The surface this nanobody covers on a Clostridium DUF6514 family protein is largely helical, with a short loop and the edge of some strands alongside. It mixes hydrophobic side chains with acidic residues, arginines and a histidine.

Target sequence: MLLNREVTTQYSHNSERKYIYRITEDLLDGIKEYGIEVIREDKSEGIITRCVREEVKHISSKKEWVFQILSILSRNEVSPIHLVDVIGEYMDSSSCLV

Starting nanobody (VHH): QVQLVESGGGLVQAGGSLRLSCAASGSTSGIEYVGWYRQAPGKQRELVATIFRGGSTMYADSVKGRFTISRDNAKNTVYLQMNSLKPEDTAVYYCRHAIDNGYTPLYYWGQGTQVTVSS

The two are predicted to dock like this:
Amino acid sequence: MLLNREVTTQYSHNSERKYIYRITEDLLDGIKEYGIEVIREDKSEGIITRCVREEVKHISSKKEWVFQILSILSRNEVSPIHLVDVIGEYMDSSSCLV
Amino acid sequence: QVQLVESGGGLVQAGGSLRLSCAASGSTSGIEYVGWYRQAPGKQRELVATIFRGGSTMYADSVKGRFTISRDNAKNTVYLQMNSLKPEDTAVYYCRHAIDNGYTPLYYWGQGTQVTVSS
Repeated sequence: MLLNREVTTQYSHNSERKYIYRITEDLLDGIKEYGIEVIREDKSEGIITRCVREEVKHISSKKEWVFQILSILSRNEVSPIHLVDVIGEYMDSSSCLV
Repeated sequence: QVQLVESGGGLVQAGGSLRLSCAASGSTSGIEYVGWYRQAPGKQRELVATIFRGGSTMYADSVKGRFTISRDNAKNTVYLQMNSLKPEDTAVYYCRHAIDNGYTPLYYWGQGTQVTVSS
């Protein structure tokens, strides 16, 4: 099951930016692991002019923890260009998580 | 381009409090999140607290309940209130601003402020 959140921001009359935040899943050594994918779509005059995508796999086997991360990312409209930095700081600093 | 000035460090006895400030000037409109980091001698730099543009905060477990990150947008300043300080909190504290200028991630660091907690 994929959890999905979308946030759209208008920054001019004919221009908008849409963020898509998804929980992803796959197997690591037979154990289900969850990750996060972030997509940003920039539109101008109804046409997608730029699409940026980033994904971090295998954040945790604990879905609720990954969902908490997803909620913070989407609430704050964190760009995919910062996804690796944000995850790296919180996952590598595991003290925030334990 | 962003310039960061950290202040508020010093020497304090265990159990005491300090408030660090990180004032930003220049092109501050693209700030997405601000983090406080610390580095003790011989250790890797570690993230202590983060505040996002939307107001959400996150803390390292070692400081949770003792440190509070906050922001004054009118002054372009981020604070770290440090209470119940321990000798283990002794480090150089740095702020980092993460900037999204629309296309490229930019990261700016302050020069650091020393916090020393005596037992």

Numbering runs sequentially along each chain and follows no antibody scheme. At the start, the binder's CDR1 sits over target His82, Asp85 and Val86, CDR2 covers the area around target Asn76, and CDR3 stretches from target His82 to Arg40 and Arg50. All structures and outcomes here are computed predictions, unverified by measurement.

## Variant 1: positions 96 and 106

With p.Arg96Lys + p.Leu106Ile, the binder is predicted to fall far short of the starting design, the current lead. In CDR3, Arg96 forms a salt bridge with target Asp85, while Leu106 only grazes target His82. The variant has no reliable placement on the target. Lysine keeps the charge but lacks arginine's reach and forked hydrogen bonding, which may matter, though neither change is tested alone.

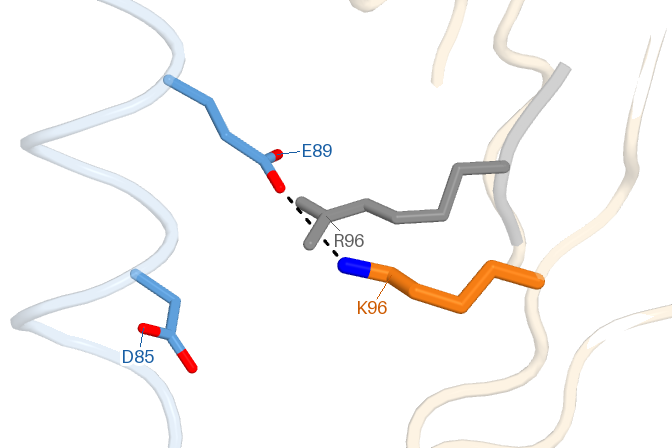
The p.Arg96Lys change, with the old side chain gray, the new one orange, and target Asp85 and Glu89 blue. Each close-up shows one of several predicted models, with close polar atoms joined by dashes; the discussion ignores those that don't recur across predictions.

## Variant 2: position 100

I expect p.Asp100Tyr to weaken binding severely. Asp100 in CDR3 pairs with target Arg40, hydrogen-bonds to Ser79 and rests against Ile81. Tyrosine replaces that compact carboxylate with a large neutral ring, and no convincing complex emerges.

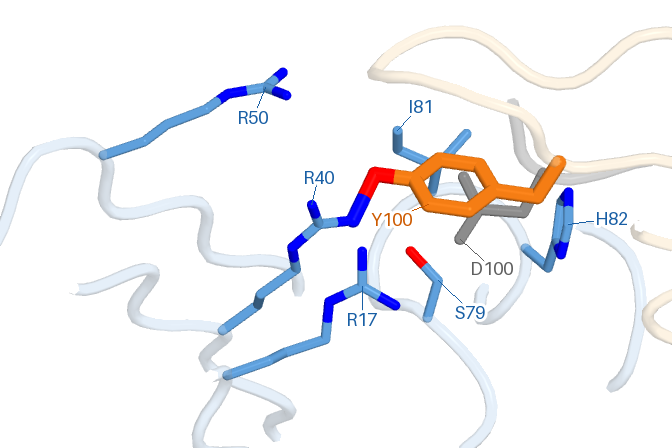
The p.Asp100Tyr change among target Arg17, Arg40, Ser79 and Ile81.

## Variant 3: position 107

Predicted binding after p.Tyr107His is far worse than the current lead's. Tyr107 in CDR3 lies against target His82 and Asp85, and with histidine the binding mode becomes uncertain. The smaller, more polar ring probably covers that patch less well.

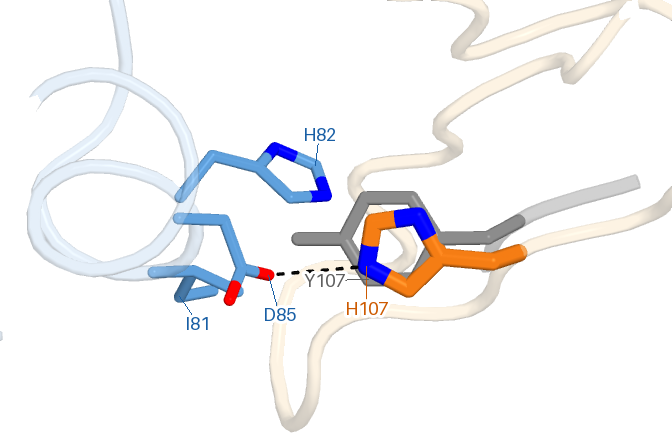
The p.Tyr107His change beside target Ile81, His82 and Asp85.

## Variant 4: position 100

If the binder takes on p.Asp100Phe, its engagement is predicted to suffer badly. As with tyrosine, there is no dependable pose. Both rings remove the charge that pairs with target Arg40 and both add bulk, so either could be the cause.

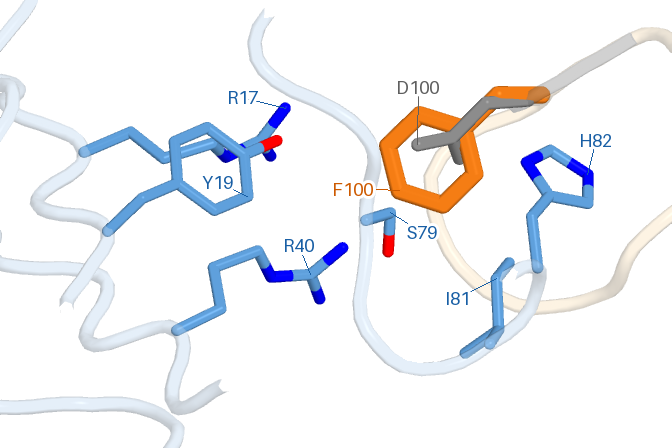
The p.Asp100Phe change near target Arg17, Tyr19, Arg40 and Ser79.

## Variant 5: positions 102 and 107

For p.Gly102Leu + p.Tyr107Val, predicted binding heads sharply downward. Binder Gly102 hydrogen-bonds to target Arg40 through its backbone, and Tyr107 covers target His82 and Asp85. The variant cannot be placed with confidence. Given variant 3, I suspect the lost tyrosine, but the leucine may contribute.

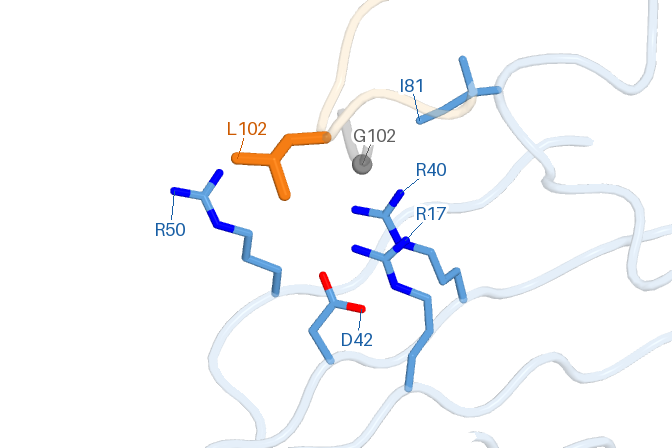
The p.Gly102Leu change near target Arg40, Asp42 and Arg50.

## Variant 6: positions 33 and 56

With p.Tyr33Arg + p.Ser56Asp, the binder is predicted to outperform the current lead, and both changes carry forward. In CDR1, Tyr33 touches target His82 and Val86 and hydrogen-bonds to Asp85. Arginine keeps the Val86 contact and forms salt bridges with target Asp85 and Glu89.

In CDR2, Ser56 hydrogen-bonds to target Arg75 and Asn76, whereas aspartate makes a salt bridge to the first while still bonding to the second. Each change puts a charge opposite its complement, a plausible source of the gain, although their shares are unknown.

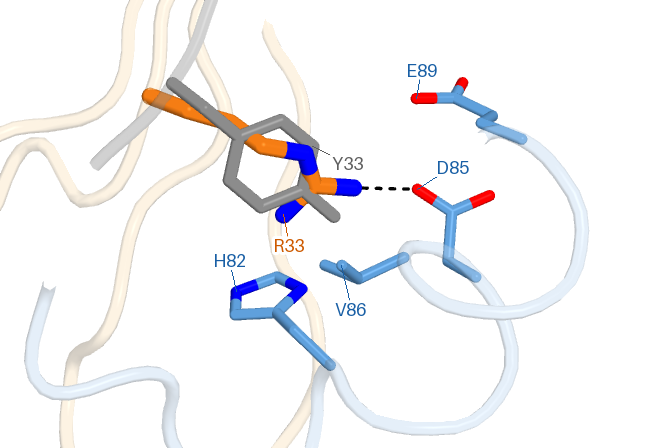
The p.Tyr33Arg change facing target His82, Asp85, Val86 and Glu89.

## Variant 7: positions 101 and 102

I expect p.Asn101Trp + p.Gly102Phe to leave binding about unchanged, so the lead stays. In this lead, both CDR3 residues only skim the target. Afterwards, Trp101 finds no lasting partner and Phe102 just brushes target Arg40, so the added hydrophobic surface goes largely unused.

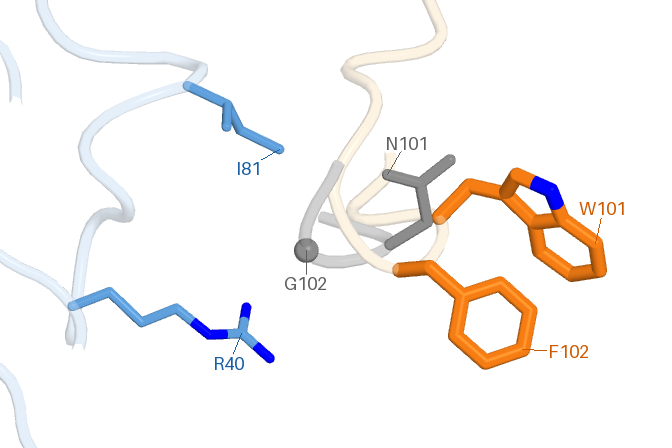
The p.Asn101Trp + p.Gly102Phe changes with target Arg40 and Ile81.

## Variant 8: position 98

Modelled binding after p.Ala98Ser is better than the current lead's, and the serine is kept. Ala98 in CDR3 hardly reaches target His82, while serine sits against it. Binder Asp100 also gains a backbone hydrogen bond to target Arg17, though Phe52 loses contact with target Ile72. A slightly larger, polar side chain may seat the loop better.

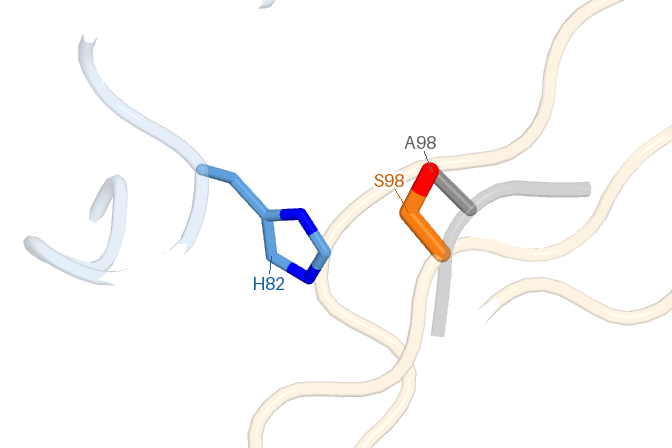
The p.Ala98Ser change next to target His82.

## Variant 9: positions 31 and 106

If the binder takes on p.Ile31Val + p.Leu106Asn, its engagement is predicted to improve, making this the current lead. Position 31 in CDR1 has no stable target contact either way. Binder residue 106 goes from grazing target His82 to making a backbone hydrogen bond with it.

Binder Glu32 and Asn101 gain hydrogen bonds to target His82 and Arg50, respectively. However, Arg33 and Arg96 lose their salt bridges to target Asp85, and Ser98 its packing against target His82. With such mixed exchanges, the contacts alone don't explain the gain.

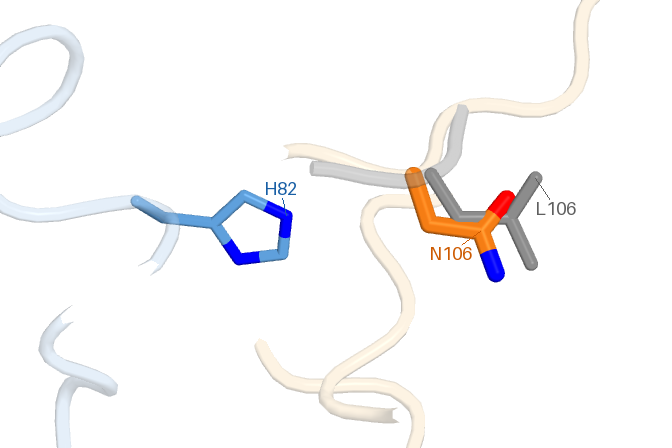
The p.Leu106Asn change next to target His82.

## Variant 10: positions 53 and 105

For p.Arg53Asp + p.Pro105Ile, the computed direction of binding is steeply down. Arg53 in CDR2 hydrogen-bonds to target Tyr19 and the backbone of Asn76 and Glu77, while Pro105 in CDR3 makes only glancing contacts. No trustworthy pose remains. A short acid near target Glu77 could be repelled, and removing proline could loosen CDR3.

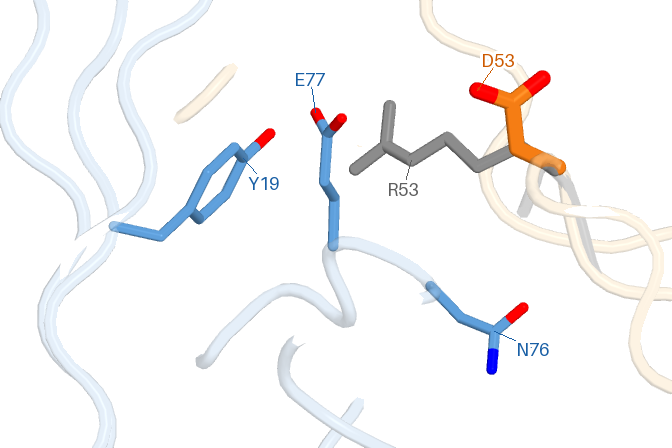
The p.Arg53Asp change laid onto the earlier design's pose, with target Tyr19, Asn76 and Glu77.

## Variant 11: positions 32 and 102

With p.Glu32Arg + p.Gly102Tyr, the binder is predicted to underperform the current lead by a wide margin. Glu32 in CDR1 nestles against target Val78 and hydrogen-bonds to His82 and the Ser79 backbone. Arginine, longer and oppositely charged, merely brushes target Glu77.

Binder Tyr102 keeps glycine's backbone bond to target Arg40 and adds packing against Tyr11 and Arg17, but the pose shifts and binder Arg53 loses its hydrogen bonds. The new packing apparently cannot offset those losses.

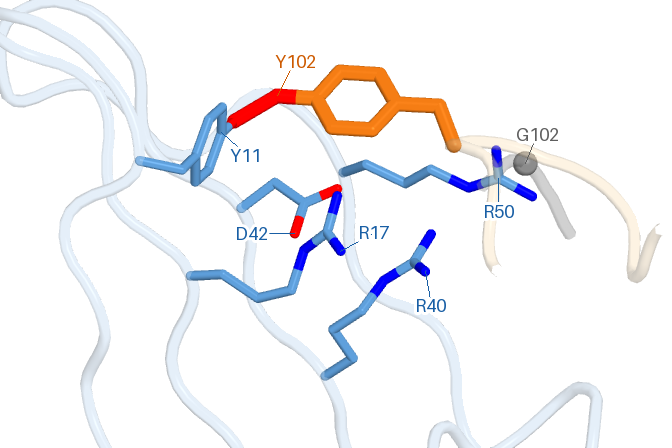
The p.Gly102Tyr change among target Tyr11, Arg17 and Arg40.

## Variant 12: positions 52 and 101

I expect p.Phe52Asp + p.Asn101Ser to weaken binding greatly. Phe52 in CDR2 covers target Asn76, Val78 and Val86, and binder Asn101 hydrogen-bonds to target Arg50. The variant finds no clear binding mode. Burying a carboxylate against valines is costly, which makes position 52 the likelier cause.

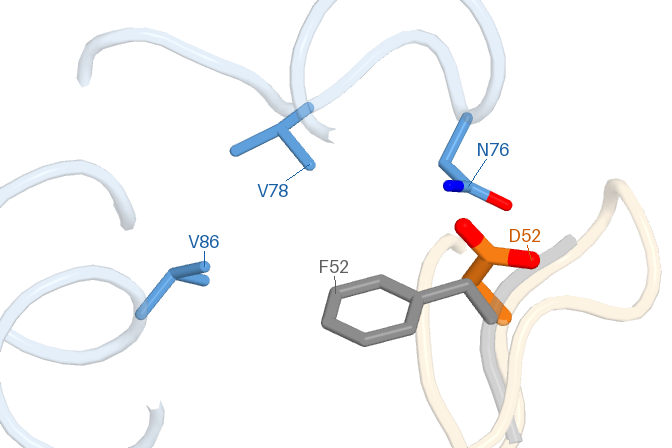
The p.Phe52Asp change overlaid on the earlier design's pose, with target Asn76, Val78 and Val86.

## Variant 13: positions 55 and 99

Predicted binding after p.Gly55Ser + p.Ile99Phe is on par with the current lead's, and neither change is kept. Ser55 in CDR2 retains glycine's backbone bond to target Asn76. Ile99 in CDR3 has a backbone bond to target His82, whereas phenylalanine only skims Ile81 and His82. Binder Pro105 now leans on that histidine, perhaps compensating.

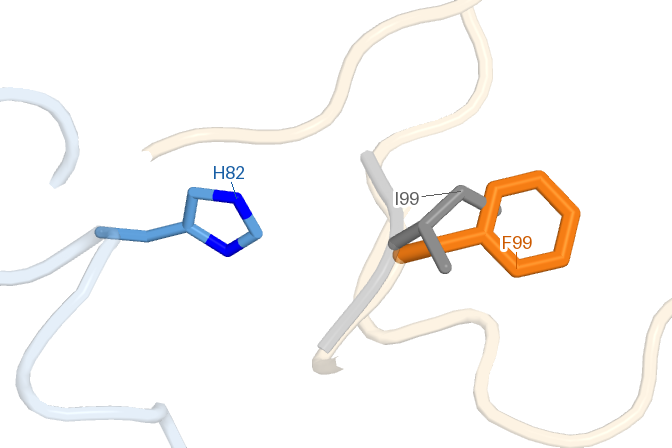
The p.Ile99Phe change beside target His82.

## Variant 14: positions 101 and 104

If the binder takes on p.Asn101Tyr + p.Thr104Arg, its engagement is expected to hold steady, so the lead stands. Binder residue 101 trades its hydrogen bond to target Arg50 for faint contacts with Arg17, Arg40 and Ile81. Binder residue 104 scarcely reaches target Ile81 in either form. Both CDR3 positions appear peripheral.

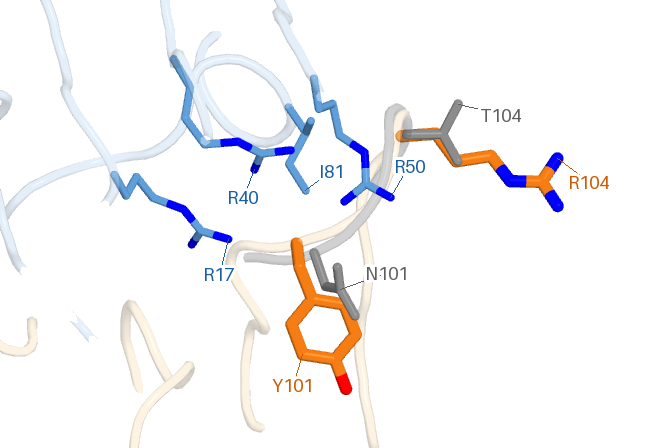
The p.Asn101Tyr + p.Thr104Arg changes with target Arg17, Arg40, Arg50 and Ile81.

## Variant 15: positions 32 and 104

For p.Glu32Trp + p.Thr104His, predicted binding drops a long way. Binder Trp32 keeps glutamate's contacts with target Val78 and His82 and adds Val86, but lacks the bond to the Ser79 backbone. Binder residue 104 stays marginal. Meanwhile, binder Arg33 comes off target Val86, and Arg53 loses its bonds to target Tyr19 and Asn76, so the bulky indole may be displacing its neighbours.

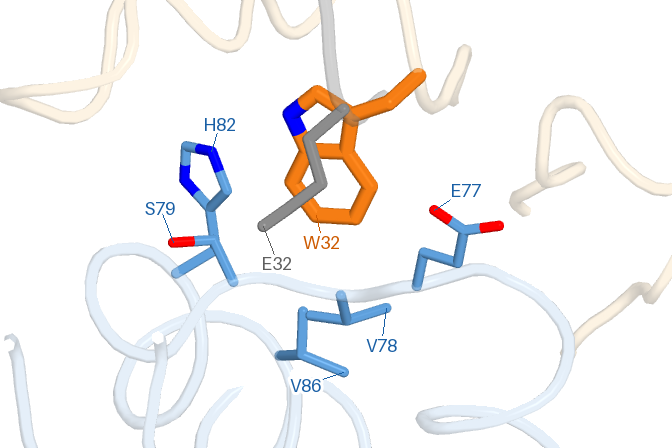
The p.Glu32Trp change against target Val78, Ser79, His82 and Val86.

## Variant 16: position 55

With p.Gly55Ser alone, the binder is predicted to perform like the current lead, and glycine stays. The hydrogen bond to target Asn76 uses the binder's backbone and survives, so the added side chain seems to matter little.

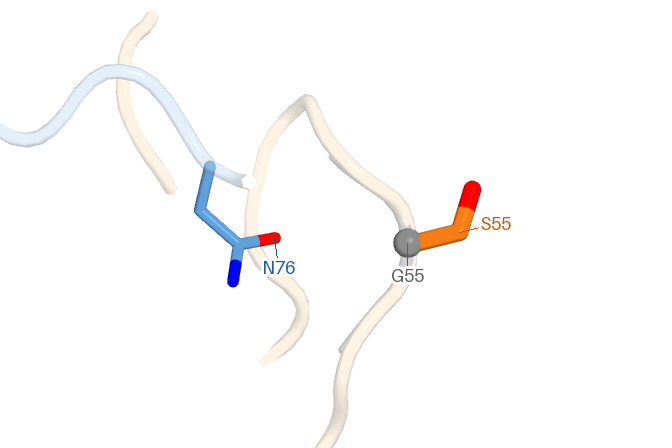
The p.Gly55Ser change beside target Asn76.

## Variant 17: positions 33 and 52

I expect p.Arg33Tyr + p.Phe52Leu to weaken binding drastically. Restoring binder Tyr33 regains packing against target His82 but gives up the salt bridge to Glu89. Binder Leu52 still touches target Asn76 and Val86 but misses Val78, and Arg53 loses its bonds to target Tyr19 and Asn76. Lost charge pairing and thinner hydrophobic cover could both contribute.

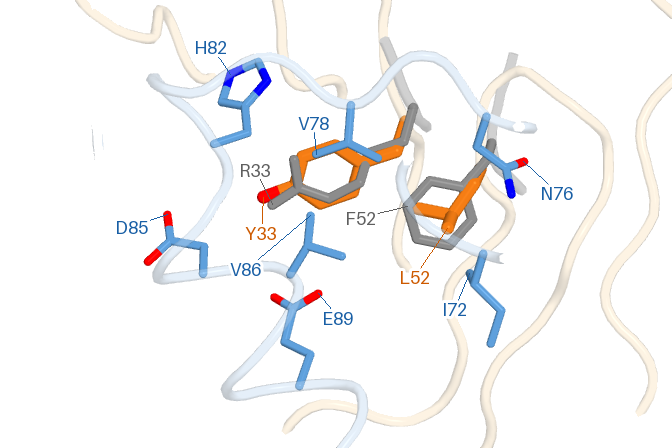
The p.Arg33Tyr + p.Phe52Leu changes with target Asn76, Val78, His82, Val86 and Glu89.

## The overall result

The best design is variant 9, carrying p.Ile31Val + p.Tyr33Arg + p.Ser56Asp + p.Ala98Ser + p.Leu106Asn. It is predicted to bind far better than the start, with a confidently modelled interface.

Final sequence: QVQLVESGGGLVQAGGSLRLSCAASGSTSGVERVGWYRQAPGKQRELVATIFRGGDTMYADSVKGRFTISRDNAKNTVYLQMNSLKPEDTAVYYCRHSIDNGYTPNYYWGQGTQVTVSS

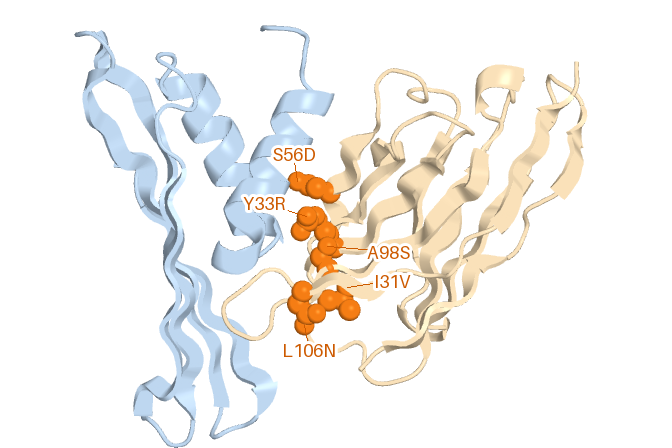
The final complex, with the target pale blue, the binder pale orange and side chains that differ from the start as orange spheres.

## What this target wants

The predictions favor matching charges locally. Binder Arg33 and Arg96 face target Glu89, binder Asp56 meets target Arg75, and binder Asp100 pairs with target Arg17 and Arg40. They also favor an aromatic ring at binder position 52 over target Val78 and Val86, with a long hydrogen-bond donor, Arg53, next door.

Around target His82, the preferred binder residues are Glu32, a small polar Ser98, Asn106 and the broad ring of Tyr107. Single changes support Ser98, Asp100 and Tyr107 directly, while the other preferences are inferred from paired changes.

The predictions argue against aromatics at binder position 100 and smaller residues at 107. More tentatively, they disfavor bulky replacements at 32, acids at 52 or 53, and lysine at 96. Binder positions 55, 99, 101 and 104 tolerate some substitutions without predicted gain, so adding bulk at the rim is not expected to help by itself.